# Nanobody mutations against the molybdopterin synthase sulfur carrier subunit

The target is the molybdopterin synthase sulfur carrier subunit from Thermodesulfobacteriota.

Target sequence: MEKREGNIKFKLFGTLRLNYRPSEGEIFIAEPITLAQLLKELAKKYAGIQEKLLEEEKLRPGVVILVNGKNVLHLQGLNTEIEPGDTVVIFPPGAGG

Starting nanobody, numbered sequentially along the chain: QVQLQESGGGLVQAGGSLRLSCAASGNTSSIGYMGWYRQAPGKEREFVAGIYGGETDYADSVKGRFTISRDNAKNTVYLQMNSLKPEDTAVYYCAAIDTLINRDYWGQGTQVTVSS

Predicted complex (target, then binder):
């Protein structure tokens, strides 16, 4: 078994930038993790971020999460595998009102 | 539904510039994210630039050379491509996400060819 380790780059946009600083960074992982696990790791540093993005363990309407530019809803959603070197971009619900 | 139509592609010499446009039509009221992607022959489609709520993101390979912008009144997104390189040669696709129903839409693509 060969482990793959390294950093995941993340970027927070929209109102997340107002609540969470720094709004970009890296998270070291010892092996590939799921998007759900990545959000748990972010919540350790960014209190309340999961509640802003999730409702009943599902992405809230209007949330857009891209892995290397690809919408996770066309991948495996919260089960999407994130590997070292990936960039994860998170937009909270951005609709006006 | 939503239709996306790209335009502005063509042949240009290295170092040159092109501006791509993507007009969205149909039921566009909930289109939140729009982006540009590209696919070179024999390669997977890759992210180039995205815009959502006025905020922009770029692939590292194009940062500083390409600028994405959006005219919400016209439901049109633009990609200004400067300092073009042969490695930028690809079919460029426009994408949009309806964030209310979580549906993605894609254009048919426009060819960009950068000669050395």
């Amino acid at each position: 078994m060969e482990k793959r380790e390294g950093n995941i780059k993340f970027k927070l946009f929209g109102t997340l930038r107002l609540n969470y600083r720094p709004s970009e960074g890296e998270i070291f992982i010892a092996e590939p993790i799921t998007l759900a696990q990545l959000l748990k790791e972010l919540a350790k540093k960014y209190a309340g971020i999961q509640e802003k993005l999730l409702e009943e363990e599902k992405l809230r309407p209007g949330v857009v999460i891209l892995v290397n530019g690809k919408n996770v809803l066309h991948l495996q959603g919260l089960n999407t595998e994130i590997e070292p070197g990936d960039t994860v971009v998170i937009f909270p619900p951005g609709a006006g009102g | 539904q939503v239709q996306l139509q790209e335009s502005g592609g063509g042949l240009v010499q290295a170092g040159g510039s092109l501006r791509l446009s993507c007009a969205a039509s149909g039921n566009t009221s909930s289109i939140g994210y729009m982006g540009w992607y590209r696919q070179a022959p024999g390669k997977e489609r890759e992210f180039v630039a995205g815009i959502y709520g006025g905020e922009t993101d770029y692939a590292d390979s194009v940062k500083g050379r390409f600028t994405i912008s959006r005219d919400n009144a016209k439901n049109t997104v633009y990609l200004q491509m400067n300092s073009l390189k042969p490695e930028d040669t690809a079919v460029y696709y426009c994408a949009a996400i309806d964030t209310l129903i979580n549906r993605d839409y894609w254009g048919q693509g426009t060819q960009v060819t950068v000669s050395s």

All complex structures here are predictions, and each mutation's effect on binding is scored from them rather than measured.

## Arginine in place of Tyr52, histidine in place of Glu55

Both positions lie in the binder's CDR2. Tyr52 rests on target Val64 and Phe91 and hydrogen-bonds to the Gly62 backbone. Glu55 touches target Phe13, bonds to the Gly14 backbone and forms a salt bridge with Arg17. The design ranks far lower than the starting baseline. No reliable complex emerges, perhaps because aromatic packing and a charge pair disappear together.

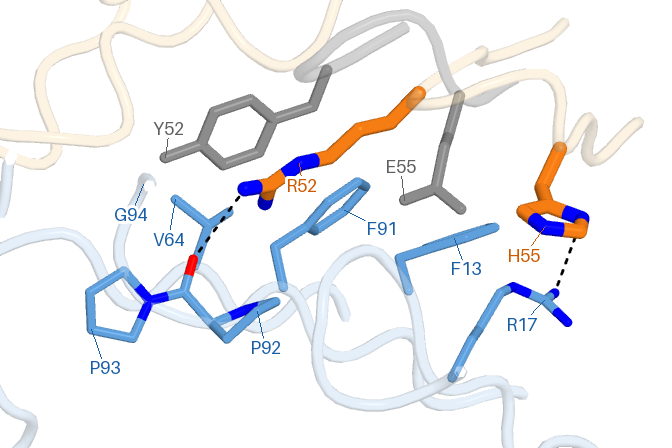
Arginine in place of Tyr52 and histidine in place of Glu55 near target Phe13, Arg17, Val64 and Phe91, with old side chains gray, new ones orange and target residues blue. In every panel, a dashed line is a polar contact in that particular model; a bond that most other predictions lack is treated as absent in the text.

## Glutamine in place of Glu55

This mutation keeps the length of the binder's Glu55 but removes the charge facing target Arg17. It is predicted to be harmful. The pose shifts, and although Gln55 hydrogen-bonds to Arg17, the salt bridge and the bond to target Gly14 are gone. Negative charge seems to matter here.

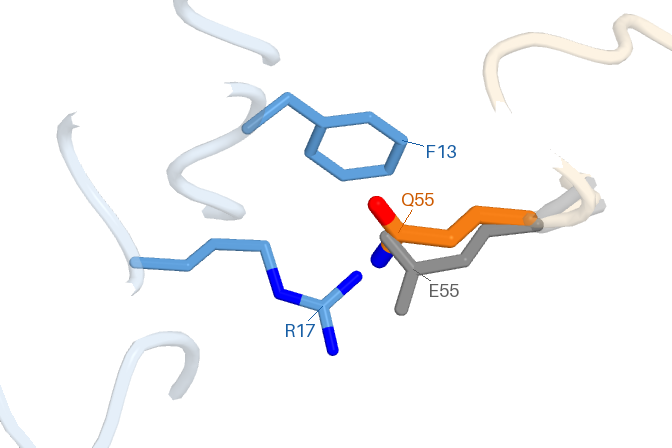
Glutamine in place of Glu55 beside target Phe13 and Arg17, with the old binder laid onto the new pose.

## Aspartate in place of Glu55

Here the binder's acid facing target Phe13, Gly14 and Arg17 becomes one carbon shorter. The design is superior by the score and becomes the baseline. Asp55 keeps the same contacts, so these do not explain the gain; a shorter side chain may hold them with less wasted motion.

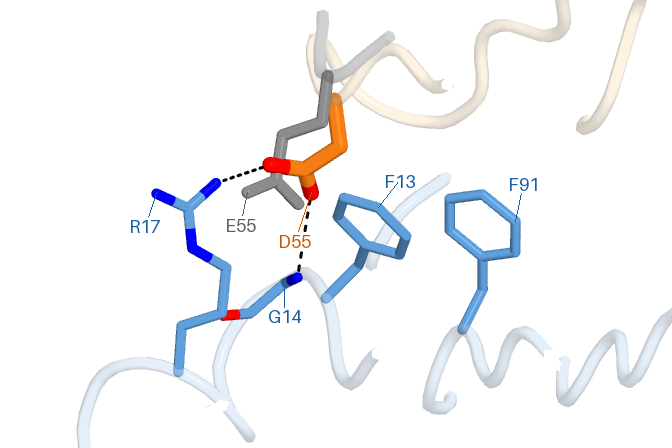
Aspartate in place of Glu55 among target Phe13, Gly14, Arg17 and Phe91.

## Lysine in place of Asp57, glutamine in place of Arg103

Asp57 in CDR2 pairs with target Lys11 and touches Phe13, while Arg103 in CDR3 only grazes target His74. The calculation strongly disfavors the design, and its placement is uncertain. Repulsion from Lys11 is plausible, but the two mutations cannot be separated.

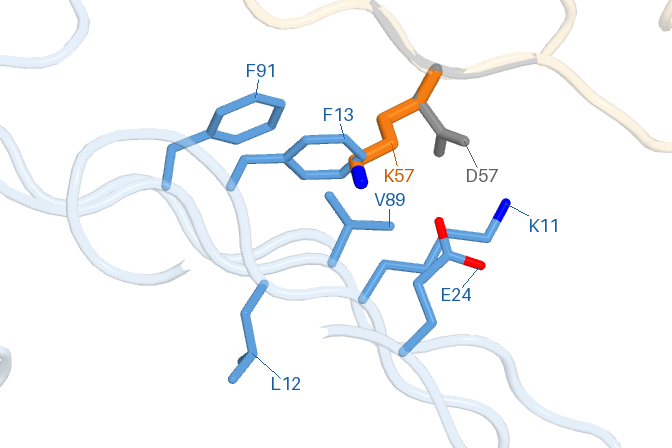
Lysine in place of Asp57 near target Lys11 and Phe13, with the variant laid onto the earlier pose.

## Methionine in place of Asp57

A nonpolar side chain replaces the binder's acid paired with target Lys11. This is expected to hurt badly. Met57 packs against target Phe13, Val89 and Phe91, but the salt bridge is lost, and binder Tyr52 leaves target Gly62 and Val64. Extra hydrophobic contact apparently cannot replace the charge pair.

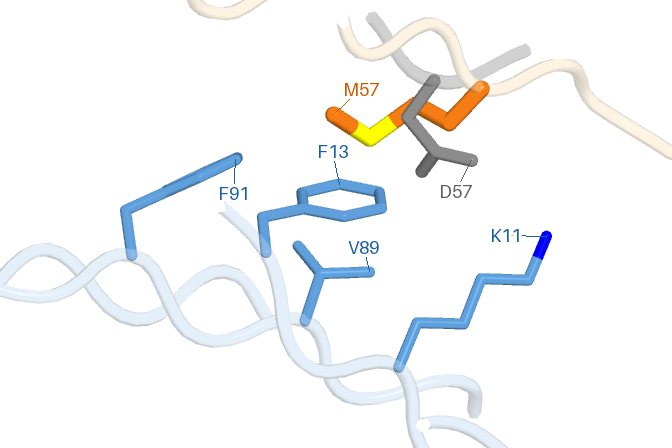
Methionine in place of Asp57 near target Lys11, Phe13, Val89 and Phe91.

## Methionine in place of Tyr33

Tyr33 in CDR1 lies against Leu66 and Phe91 on the target's strands. With methionine, the design ranks far below the baseline and has no dependable pose. A flat, rigid ring probably covers this hydrophobic patch better than a flexible chain.

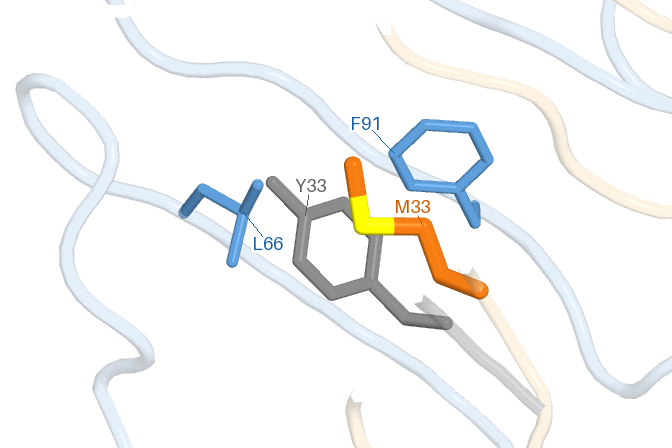
Methionine in place of Tyr33 beside target Leu66 and Phe91.

## Serine in place of Asp55 and of Ile97

The binder's Asp55 engages target Phe13, Gly14 and Arg17, and Ile97 in CDR3 touches target Asn71. The pair of serines is predicted to be very harmful. The binding mode is unresolved, and lost charge, lost bulk or both could be responsible.

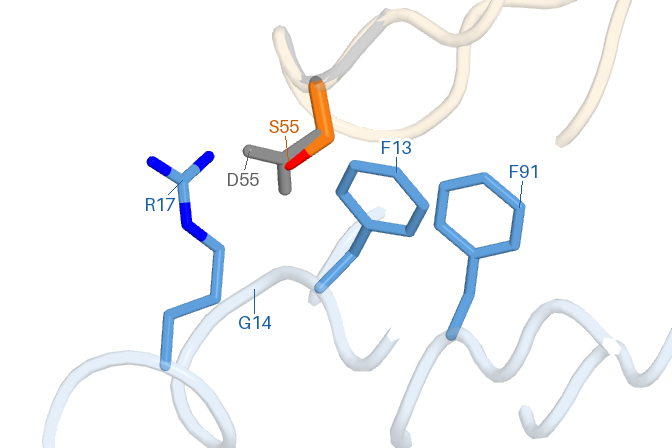
Serine in place of Asp55 near target Phe13, Gly14 and Arg17, with the variant laid onto the earlier pose.

## Glutamine in place of Asp104

Asp104 in CDR3 hydrogen-bonds to target Asn71 and His74. The glutamine design is far inferior by the score. Gln104 still bonds to Asn71 but merely rests against His74, suggesting that a compact carboxylate serves these partners better.

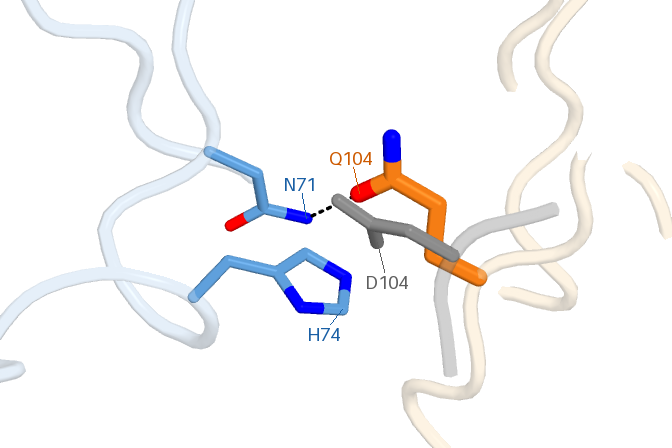
Glutamine in place of Asp104 beside target Asn71 and His74.

## Histidine in place of Thr99

In the baseline, Thr99 of CDR3 only brushes target Gly62 and Val64. The calculation favors histidine, which is carried forward. His99 packs against target Val64 and Phe91, while binder Tyr52 trades its contacts with target Gly62, Val64 and Ala95 for Phe13 and Gly14. The new ring likely covers hydrophobic surface that threonine could not reach.

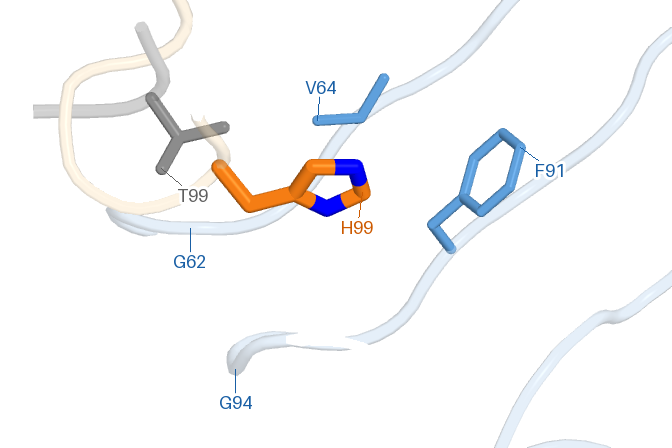
Histidine in place of Thr99 near target Gly62, Val64 and Phe91.

## Tryptophan in place of Tyr33

This mutation enlarges the binder's ring over target Leu66 and Phe91. The design ranks lower than the baseline. Trp33 keeps those partners and adds target Phe13, so the contacts offer no clear explanation. Given the methionine result, tyrosine's particular size and shape may fit best.

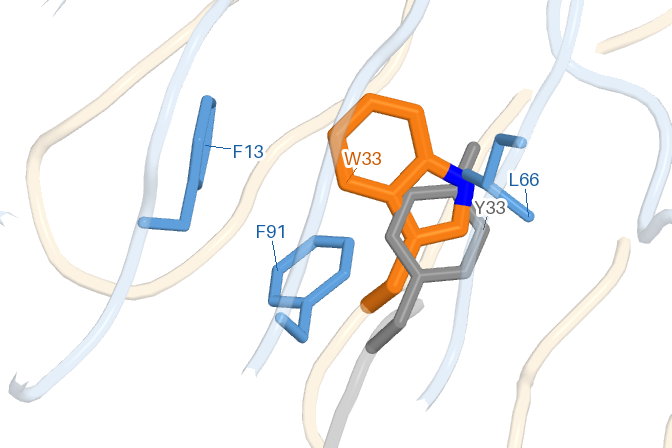
Tryptophan in place of Tyr33 near target Phe13, Leu66 and Phe91.

## Methionine in place of Asn102

Asn102 in CDR3 hydrogen-bonds to target Asn71 and the Val63 backbone, and touches Leu73. Methionine is expected to hurt greatly. The model finds no convincing pose, possibly because methionine cannot reproduce the amide's hydrogen bonds.

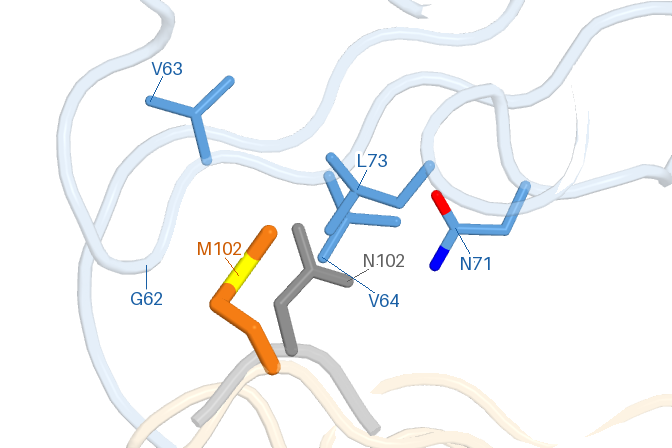
Methionine in place of Asn102 near target Val63, Asn71 and Leu73.

## Aspartate in place of Gly54, arginine in place of Leu100

Neither Gly54 in CDR2 nor Leu100 in CDR3 makes lasting contact with the target. Together the mutations are predicted to be helpful, and both join the baseline. The new residues also lack steady target contacts, leaving the gain unexplained and not attributable to either alone.

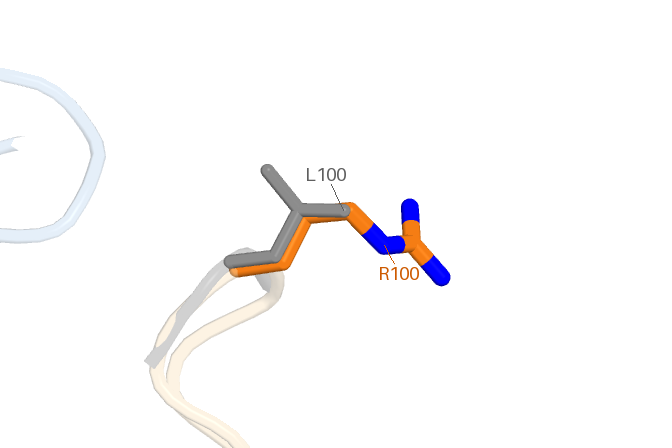
Arginine in place of Leu100, with no target residue close enough to draw.

## Glutamate in place of Asp55, tyrosine in place of Asp104

The binder's Asp55 holds target Phe13, Gly14 and Arg17, while its Asp104 bonds to target Asn71 and His74. This design scores as far inferior, with no trustworthy complex. Disturbing two polar anchors at once may be too costly.

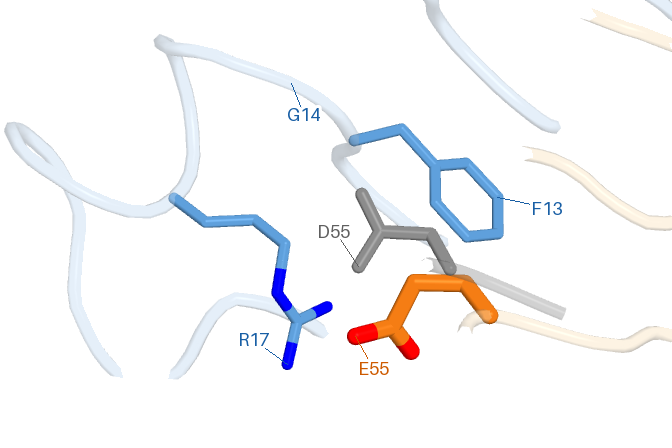
Glutamate in place of Asp55 near target Phe13, Gly14 and Arg17.

## Arginine in place of Ser30, tryptophan in place of Ile97

Ser30 in CDR1 skims target Gly96, and binder Ile97 now rests on target Val64. The combination is strongly disfavored by the calculation. Arg30 finds no stable partner, Trp97 lies against target Asn71 and His74 instead of Val64, and binder His99 loses target Phe91. Crowding by tryptophan is possible, though its effect is not isolated.

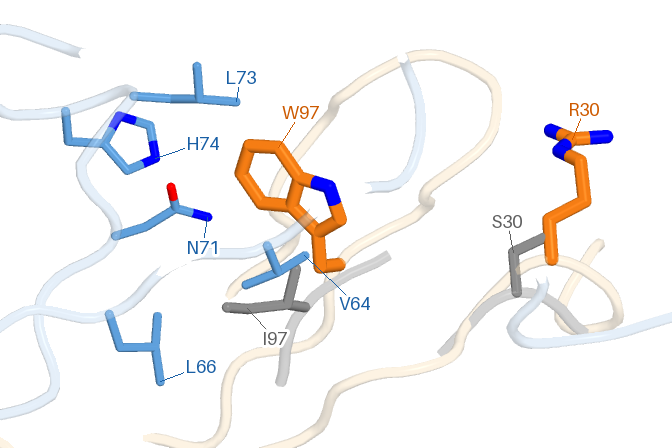
Tryptophan in place of Ile97 and arginine in place of Ser30, with target Val64, Asn71 and His74.

## Glutamate in place of Tyr33, alanine in place of Tyr52

The binder's Tyr33 covers target Leu66 and Phe91, and its Tyr52 covers target Phe13, Gly14 and Phe91. Replacing both ranks far lower. The nanobody adopts a different pose, with Glu33 pairing with target Arg17 and Ala52 touching Gly14. Without these rings, the original hydrophobic fit probably no longer holds.

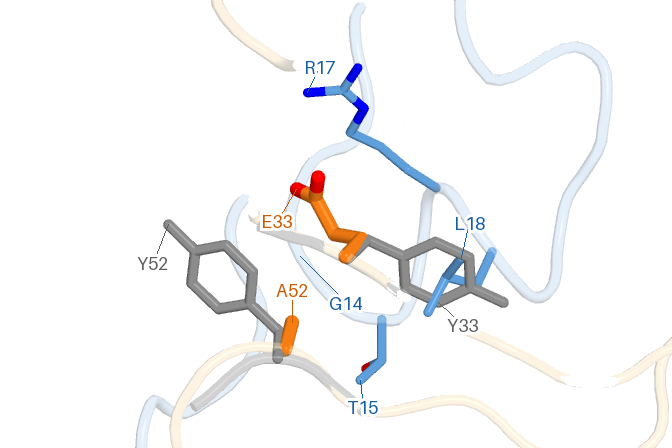
Glutamate in place of Tyr33 and alanine in place of Tyr52 near target Gly14, Arg17 and Leu18, with the old binder laid onto the new pose.

## Valine in place of Asp55, serine in place of His99

These mutations remove the binder's acid at target Arg17 and its ring on target Val64 and Phe91. They are predicted to be severely harmful, and no pose is credible. Either loss could contribute.

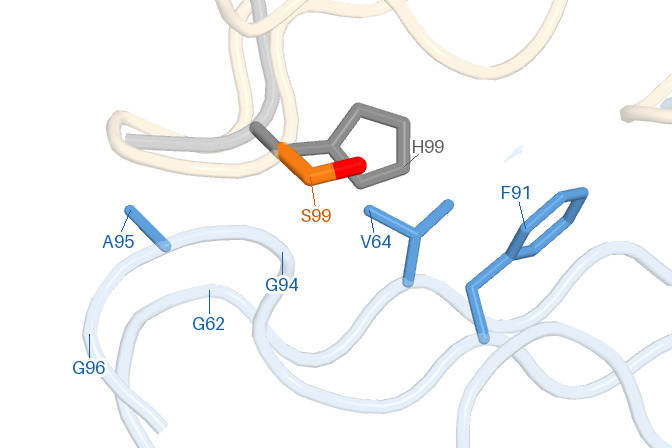
Serine in place of His99 near target Gly62, Val64 and Phe91.

## Glutamate in place of Asp55

Only the binder's acid at target Phe13, Gly14 and Arg17 changes, returning to its original length. The design is inferior by the score. Glu55 keeps those contacts, though framework Phe47 loses target Asn68, and the shorter acid again seems to fit better. The drop is milder than when tyrosine also replaced Asp104, implying that tyrosine added its own penalty.

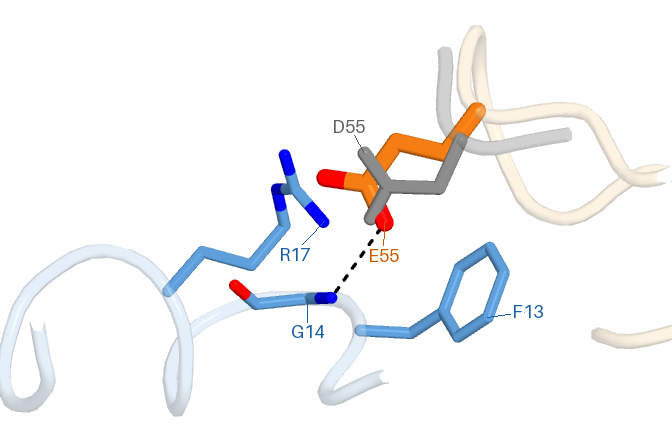
Glutamate in place of Asp55 beside target Phe13, Gly14 and Arg17.

## Aspartate in place of Asn102

An acid of similar shape replaces the binder's amide bonded to target Val63 and Asn71. It is expected to hurt considerably. Asp102 still touches target Leu73 but loses both hydrogen bonds. Like methionine, aspartate lacks a side-chain donor, which this site probably needs.

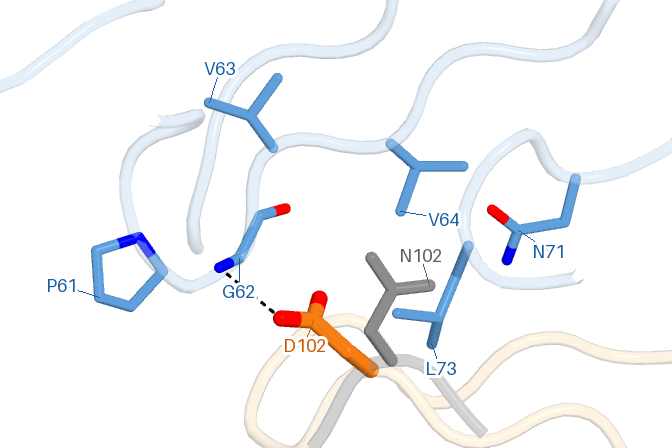
Aspartate in place of Asn102 near target Val63, Asn71 and Leu73.

## What the predictions favor

The best design carries aspartate in place of Gly54 and Glu55, histidine in place of Thr99 and arginine in place of Leu100. It ranks far higher than the start, with a confidently predicted interface.

Final sequence: QVQLQESGGGLVQAGGSLRLSCAASGNTSSIGYMGWYRQAPGKEREFVAGIYGDDTDYADSVKGRFTISRDNAKNTVYLQMNSLKPEDTAVYYCAAIDHRINRDYWGQGTQVTVSS

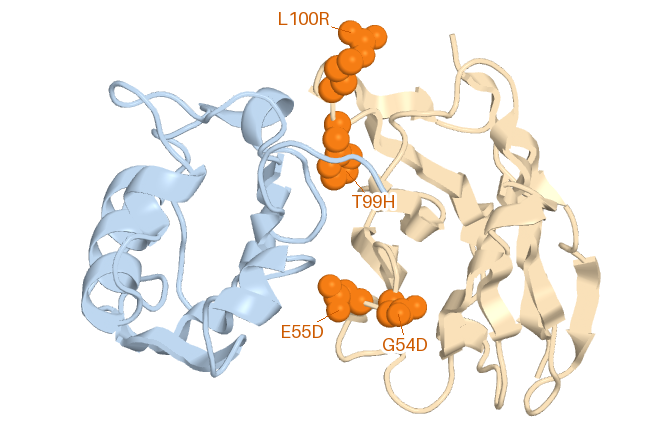
The final complex, with the target pale blue, the binder pale orange and side chains that differ from the start as orange spheres.

The predictions favor rings over the target's hydrophobic patch: binder Tyr33 on Leu66 and Phe91, and binder His99 on Val64 and Phe91. Binder Tyr52 and Ile97 add to this cover but were changed only alongside other mutations. Framework Tyr37 and Phe47 meet target Gly69, and framework Asp60 pairs with target Lys9; none of these was varied.

Around the patch, the calculation prefers short polar side chains: binder Asp55 for target Arg17 and Gly14, binder Asp57 for target Lys11, binder Asp104 for target Asn71 and His74, and binder Asn102 for target Val63 and Asn71. It argues against neutralizing those acids, lengthening Asp55, removing the amide at 102, or putting a flexible chain or larger ring at 33, even when a mutation brings extra packing.